Mutating a minibinder against a YokE-like PH domain-containing protein

The starting design was a 94-residue minibinder that laid the face of its beta sheet against a YokE-like PH domain-containing protein from Frankiaceae. All complexes described here were modelled, and the binding outcomes are predictions drawn from those models.

Target sequence: MGAGLFVENPVSVTCFLRGAADAVPPRWSFGVLILDGRTLTWRSFYYCSRNRVTRLPSRLDVEQVREVRGAEKFKIKADLFRIVVCQSTSGRLELGLPALDVPLVRRAIQRDQGESFPVSG

Starting binder sequence: QIQIRNIIYYFDEKKKDDYILIILMINEDNDTVLASIIDKDGDPIDYDMIKAGEKEVTLYYDGDKYGYYGKNLKITVTYDPDDNKVTVDIERLN

The predicted pose of the binder on its target:
């Protein structure tokens, strides 16, 4: 009997975000992705009360992990970042993540197999 | 484990809305630091990574290119993974 139980402290990674899903910025925006169990939250880096906080859709399907390309290179350094392209019920979104953090984030997205405890706090 | 540290640099102590934000994302699992300079709109001006085995990176804020004449900075970020210590040295260039 293997219990798929896990309880994790929130983990944060650098993340550029854009997409068509609800509350997601339409243009590449810089911030932090917070991994809290099965909950993904994105927070922009604005000073004080101007911070944008977005709870990403709970169900994300990774369609592709691709290189940074074209005009994206003006903002997103291709030697440090990769683009994780996701589909959700509310639309497509893309995560610009440090290449070293891509496996961690993919695991967090794909953690709908195990039992999880409600995250408080 | 990733820790985030924020540093606010004021160009003039009398102007509290005239600043830049330096963000350090410290990954203790692989001994890396992503260092970023963020403008007031939340856009990254410059960023780079102290990779595993490295000790520092240098970032530049070129205020002249953004219409902030005379506000140019050299920012040196150093990381000591043994002490989990990050140091930021900020030098005004004008």
């Amino acid at each position: 009997m293997g219990a798929g139980l896990f309880v994790e402290n929130p983990v944060s990674v650098t993340c550029f975000l854009r997409g068509a899903a609800d509350a997601v910025p339409p243009r590449w925006s810089f911030g932090v992705l917070i991994l809290d169990g099965r909950t993904l939250t994105w927070r922009s880096f604005y000073y004080c009360s101007r911070n944008r906080v977005t709870r990403l859709p709970s169900r994300l399907d990774v369609e592709q992990v691709r290189e940074v390309r074209g005009a994206e290179k003006f903002k997103i350094k291709a030697d440090l970042f990769r683009i994780v392209v996701c589909q959700s019920t509310s639309g497509r979104l893309e995560l610009g993540l440090p290449a070293l953090d891509v496996p961690l984030v993919r695991r967090a997205i794909q953690r709908d197999q195990g039992e999880s405890f409600p995250v408080s706090g | 484990q990733i820790q985030i540290r924020n540093i606010i640099y004021y160009f003039d102590e009398k102007k509290k809305d005239d600043y830049i934000l330096i963000i350090l994302m410290i990954n203790e699992d692989n001994d890396t630091v992503l260092a970023s300079i963020i403008d007031k709109d939340g856009d990254p001006i410059d960023y780079d990574m102290i990779k595993a085995g490295e000790k520092e990176v240098t970032l530049y804020y070129d205020g002249d290119k953004y219409g902030y004449y005379g506000k140019n900075l050299k920012i040196t970020v150093t990381y000591d993974p043994d002490d989990n210590k990050v140091t930021v040295d900020i030098e005004r260039l004008n």

The binder's strands covered the target's aromatic F16, F30, F45 and F81, while its D43 and D46 formed salt bridges with the target's K75 and K77. Each design mutated the baseline, meaning the best binder so far.

The first design combined I2Q, Y19F and Y47F. The binder's loop residue I2 had rested on the target's S12 and V13, and its Y19 on the target's Y47. The binder's own Y47 had nestled among target F16, K77, L80 and F81, hydrogen bonding to the backbone of K75 and K77. The result was a large predicted loss. No reliable placement emerged, and the missing hydroxyl at binder position 47 is one plausible cause.

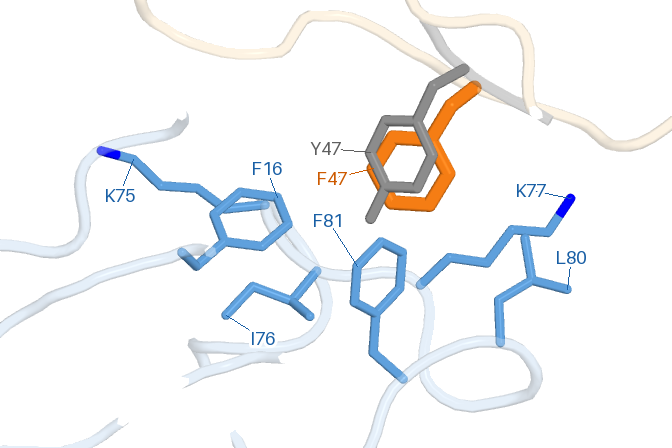
Y47F near target F16, K75, K77, L80 and F81, with the old side chain gray, the new one orange and the target's residues blue. Throughout, dashed lines are the polar contacts of just the one model drawn; the text goes by what most predictions agree on, which may be fewer bonds.

Next came L34M and P44E. In the third strand, L34 had touched the target's F81, while P44, in the following loop, had lain against target F16 and F30. Binding was predicted to be greatly impaired, and the binder's position became uncertain. Replacing a rigid, nonpolar ring with a charge may have suited that aromatic surface poorly.

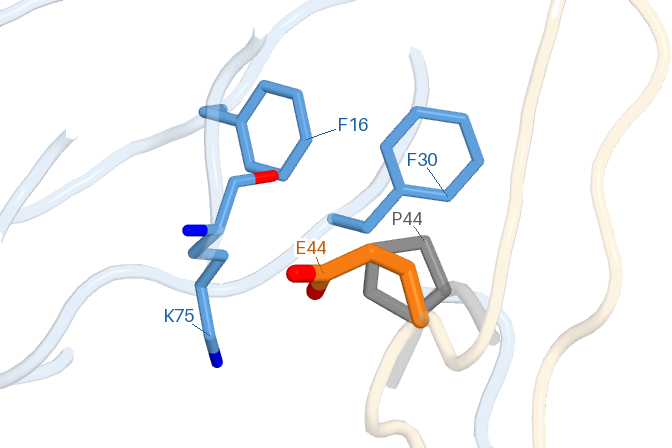
P44E beside target F16, F30 and K75.

M25R, P44L and Y69D followed. The second strand's M25 had contacted target V13 and T14, P44 had met the same phenylalanines, and Y69 had no lasting partner. This design was less likely to bind, by the model. Without a dependable complex, the cause stayed open, though leucine would lack proline's restraint on the loop.

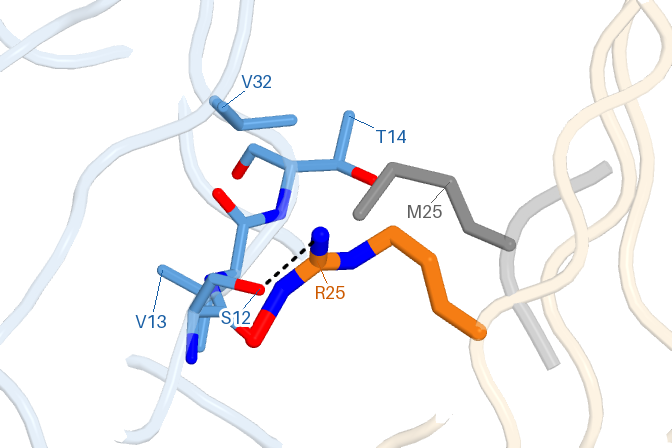
M25R near target S12, V13, T14 and V32.

Another design carried I23V, G42L and D43Q. The second strand's I23 had leaned on target F45, the loop's G42 had grazed target F30, F45 and Y46, and D43 had paired with target K75. Together they brought a large predicted loss, with no trustworthy arrangement. Crowding the glycine's space or removing the neighbouring charge could have been responsible.

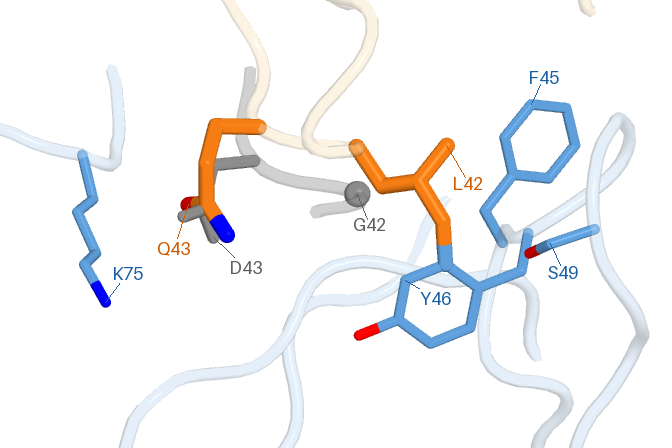
G42L and D43Q beside target F45, Y46 and K75.

I2V, M25D and Y68H changed the residues lying on the target's S12 to T14 stretch, plus a loop tyrosine with no steady partner. The model predicted a gain, and all three mutations entered the baseline. V2 touched target V11, and D25 hydrogen bonded to the side chain and backbone of target T14, despite the like charge of target D101 nearby. H68 remained unengaged. Elsewhere, the binder's I4 reached target V13, its N27 bonded to D101, and its N30 met L100. A short acceptor probably suited this polar part of the target's strand.

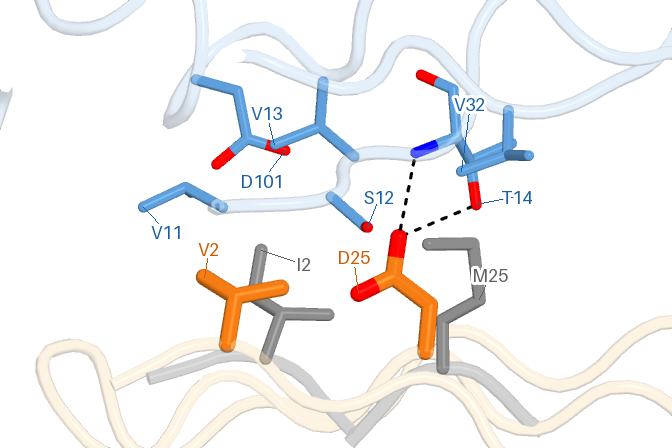
M25D and I2V near target V11, S12, V13, T14 and D101.

L34I and D46E were then applied. L34 had by now been touching target T14 and F81, and the fourth strand's D46 had paired with target K77. The pair was predicted to impair binding. The new isoleucine met target P98 instead, and E46 found no stable partner, although binder L21 reached target F45. Losing the aromatic contact and the salt bridge probably outweighed the additions.

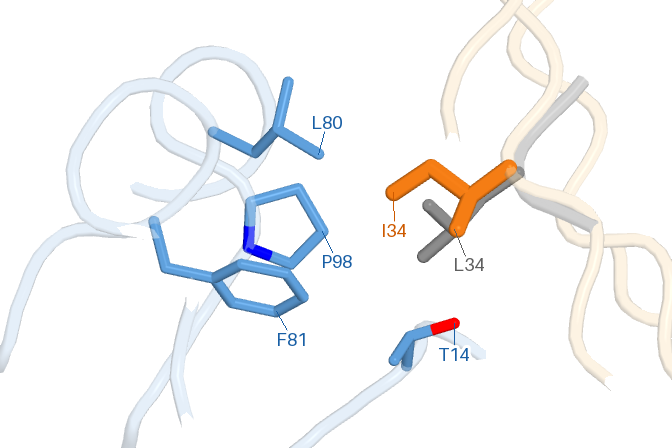
L34I among target T14, L80, F81 and P98.

The next design held L21F, L34E and D48Q. L21 had only brushed target Y46 and Y47, L34 had rested on target T14 and F81, and D48 had skimmed target L80. It was far less likely to bind, by the model, which could not place it reliably. Burying a carboxylate beside the target's F81 would plausibly be costly.

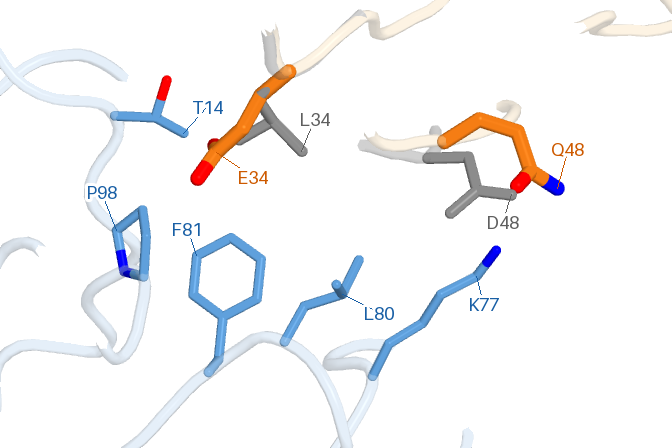
L34E and D48Q, laid onto the earlier design's pose, near target T14, K77, L80 and F81.

D25Q and G42M replaced the aspartate bonded to target T14 and the glycine skirting target F30, F45 and Y46. A large predicted loss followed. Q25 still touched and bonded to T14 but missed its backbone, and M42 held no contact. The binder's K40 reached target Y47, while its I4 left target V13 and its D46 lost target K77. Either longer side chain may have unsettled the fit.

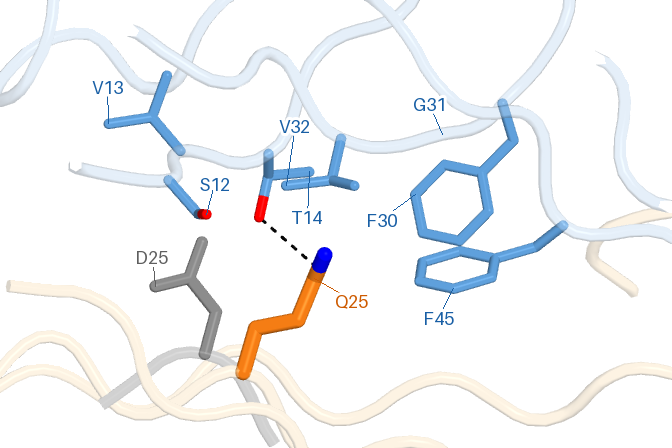
D25Q near target S12, V13, T14 and V32.

Then came L21G, I38T and D41R. L21 had been at the interface's fringe, the third strand's I38 had spanned target F30 and F45, and the loop's D41 had made a backbone hydrogen bond to target Y46. Predicted binding was essentially unchanged, so the baseline stayed. G21 grazed target Y47, T38 kept only F30, and R41 lay against Y46. That new packing may have offset what was lost.

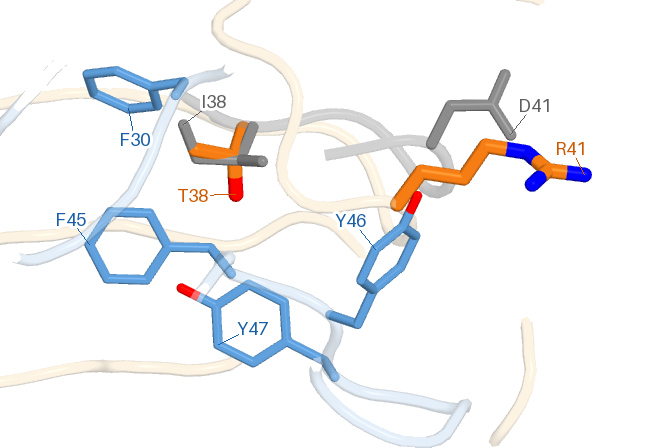
I38T and D41R beside target F30, F45, Y46 and Y47.

I23H and M49I altered the binder's contacts with target F45 and L80, respectively. They were predicted to impair binding severely, leaving no credible complex. A polar imidazole may be a poor partner for F45, though the branched isoleucine in the fourth strand could also have mattered.

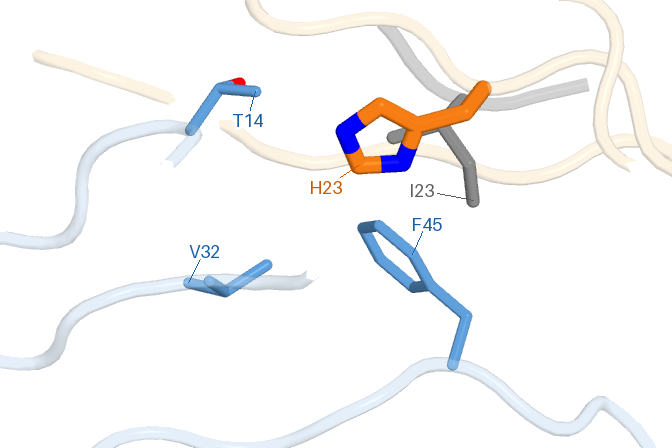
I23H near target T14, V32 and F45.

Y10V and D46W changed a first-strand tyrosine that scarcely reached target Y47 and the aspartate paired with target K77. The model gave a large predicted loss and no settled position. Tryptophan could not supply the salt bridge, which may explain part of the drop.

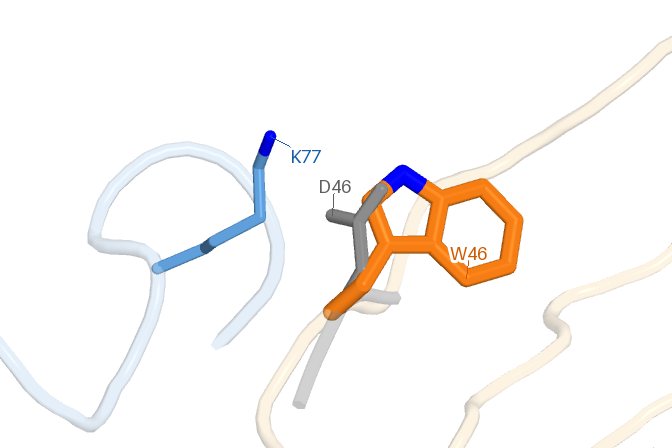
D46W beside target K77.

I23V was next paired with N27R, both in the second strand. I23 had touched target F45, and N27 had hydrogen bonded to target D101. This design was more likely to bind, by the model, and became the baseline. V23 retained F45, while R27 lay on target V13 and formed a salt bridge with D101. The binder's N30 drew away from target L100. The charge pairing may have helped, and valine's presence here suggests that it had not caused the earlier loss by itself.

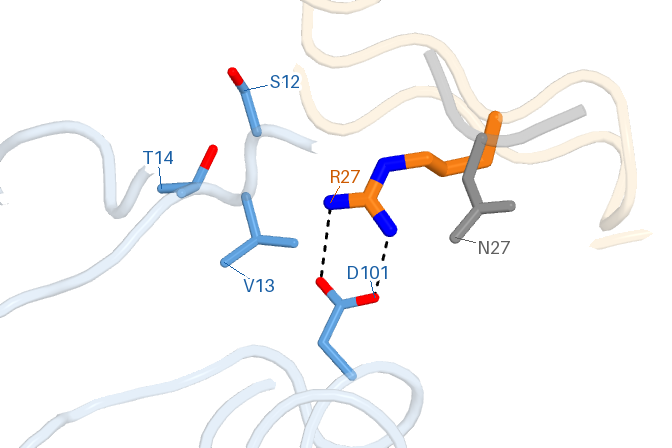
N27R near target S12, V13, T14 and D101.

N30S and L34F followed. The loop's N30 had been just within reach of target L100, and L34 had been contacting target T14. These mutations were predicted to improve binding, and both were carried forward. S30 had no steady partner, but F34 spread across target T14, L80, F81 and P98, apparently filling a largely hydrophobic hollow better than leucine had. The binder's V2 gained target P10 and I34, and its D25 bonded to target S12 and moved clear of D101. Binder I4 and R27 gave up packing against target S12 and V13, respectively.

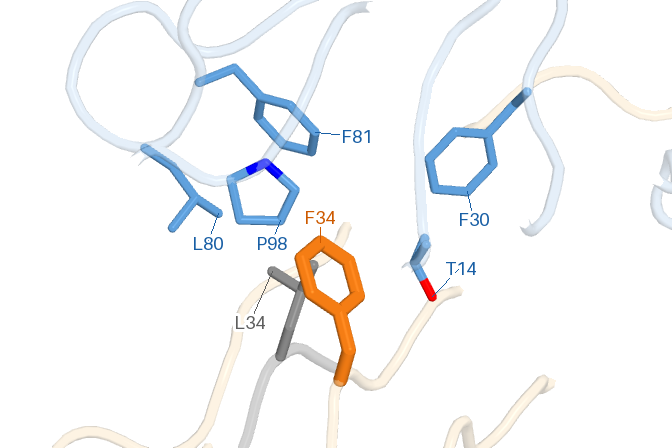
L34F among target T14, L80, F81 and P98.

F34E and P44R put charges in place of that phenylalanine and of the proline lying against target F16, F30 and K75. The predicted loss was large, and no convincing placement remained. Glutamate probably suited the hollow poorly, and arginine may have been repelled by K75.

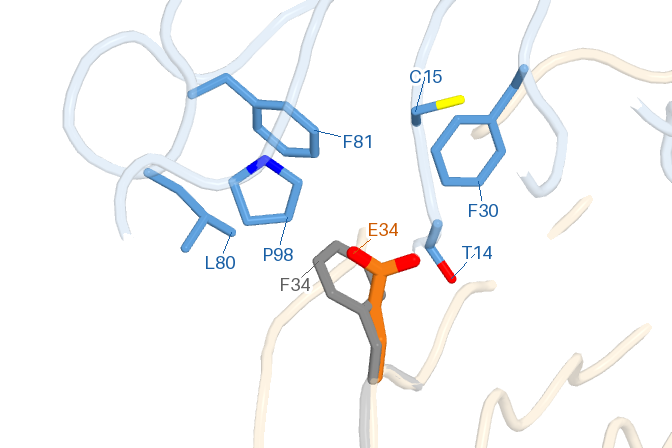
F34E, laid onto the earlier design's pose, near target T14, L80, F81 and P98.

D41E and P44I both lay in one binder loop, where D41 had its backbone bond to target Y46 and P44 met target F16, F30 and K75. By the model, binding became much less likely, with the complex poorly defined. Both mutations preserved broad chemical character, so the loop's shape may have mattered more.

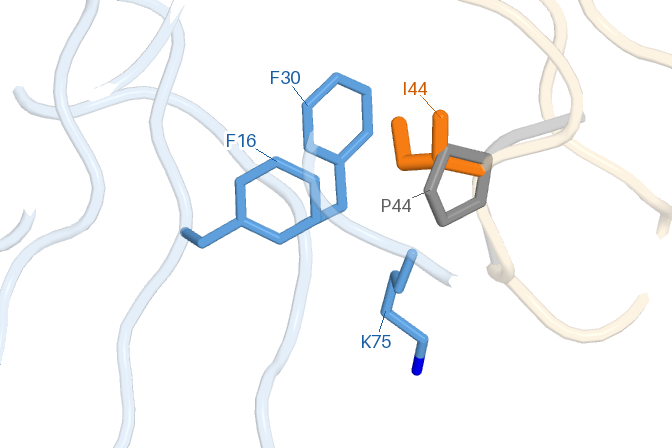
P44I, laid onto the earlier design's pose, beside target F16, F30 and K75.

L21M came with R27N. L21 had lightly touched target Y46 and Y47, while R27 had bonded to the backbone of target S12 and paired with D101. The prediction hardly moved, and the baseline was kept. M21 settled against target F45 and Y46, N27 only brushed target V11 and S12, and the binder's Y47 lost target F30. Either methionine compensated, or the arginine mattered less than its contacts suggested.

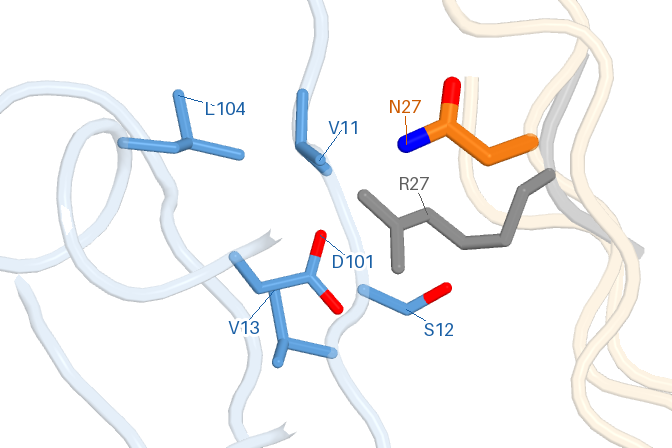
R27N near target V11, S12, V13 and D101.

F34Y, S36W and P44Y introduced larger aromatics. F34 had occupied the hollow by target F81, S36 had sat against target F30, and P44 had also touched F30. Predicted binding was badly impaired, and the model could not position the binder with confidence. The added bulk may have overcrowded a close-fitting surface.

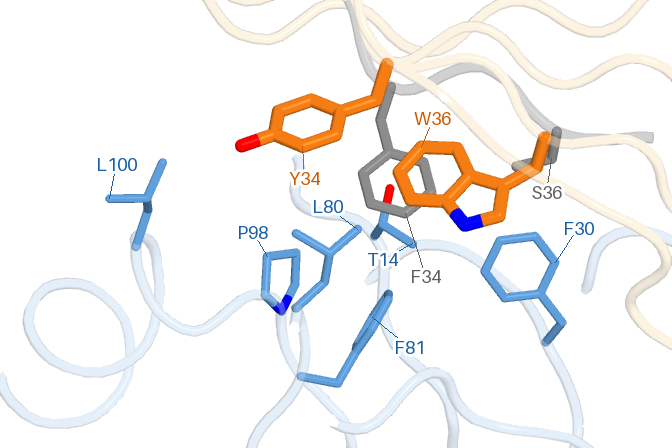
F34Y and S36W near target T14, F30, L80, F81 and P98.

I8V and D41Y changed a first-strand contact with target Y47 and the loop residue bonded to target Y46. They produced a large predicted loss, without a reliable complex. The contacts do not explain so steep a drop, since position 41 had earlier accommodated arginine.

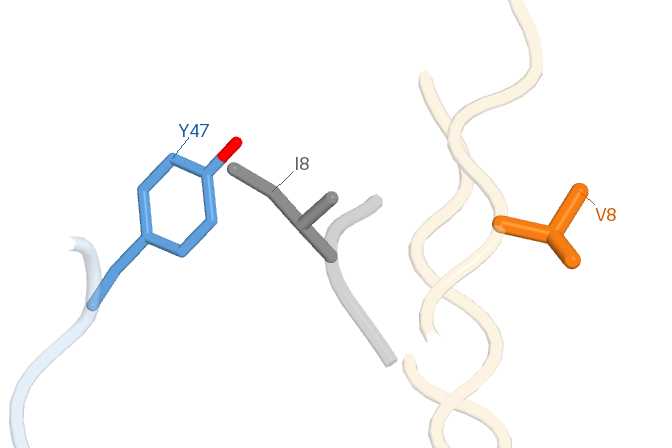
I8V, laid onto the earlier design's pose, beside target Y47.

V23A and I38Y replaced two residues touching target F45, with I38 also reaching target F30. The design was less likely to bind, by the model. Both replacements kept those partners, but binder D25 lost its bonds to target T14 and binder Y47 left target F30. Shrinking one side chain while enlarging its neighbour may have shifted the sheet.

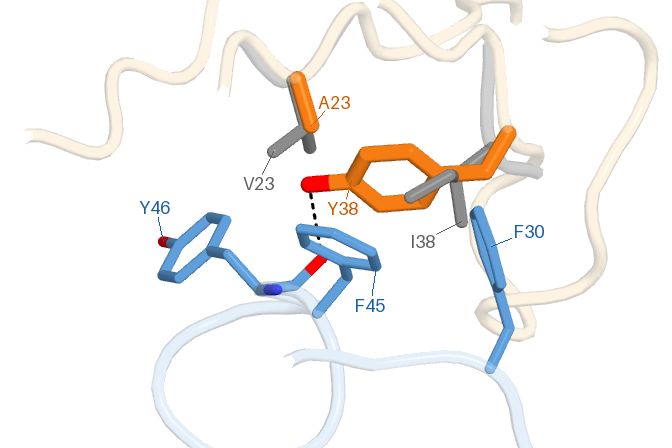
I38Y and V23A beside target F30, F45 and Y46.

The best design overall carried I2V, I23V, M25D, N27R, N30S, L34F and Y68H. It showed a large predicted gain over the start and a confidently modelled interface.

Final binder sequence: QVQIRNIIYYFDEKKKDDYILIVLDIREDSDTVFASIIDKDGDPIDYDMIKAGEKEVTLYYDGDKYGHYGKNLKITVTYDPDDNKVTVDIERLN

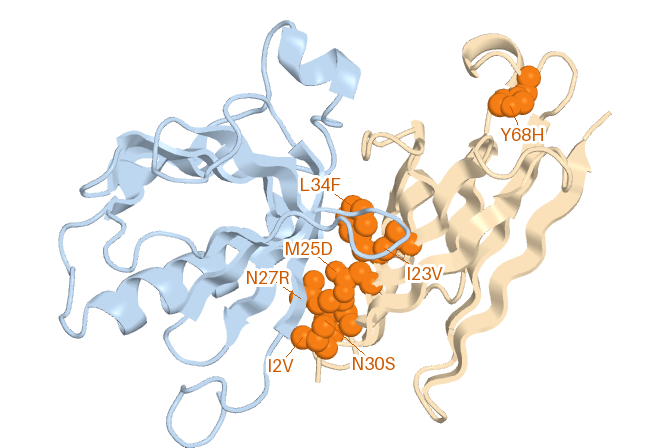
The whole final complex, with the target pale blue, the binder pale orange and side chains that differ from the start as orange spheres.

Because mutations always came in groups, no single one can take full credit. Still, the predictions favor a closely fitted, largely nonpolar face on the binder: phenylalanine at 34 against target L80, F81 and P98, modest aliphatic side chains at 2 and 23, and a small residue at 36 over target F30. Tyrosine at binder position 47 combines packing with hydrogen bonds to the target's backbone. Around that face, they favor aspartate at 25 for target S12 and T14, aspartates at 43 and 46 for target K75 and K77, and, less firmly, arginine at 27 for target D101.

The predictions also favor keeping the binder's G42 and P44, since every design that replaced either fared worse. They argue against charge at 34, a polar ring at 23, extra bulk around target F30, and longer side chains in place of the aspartates at 25 and 46.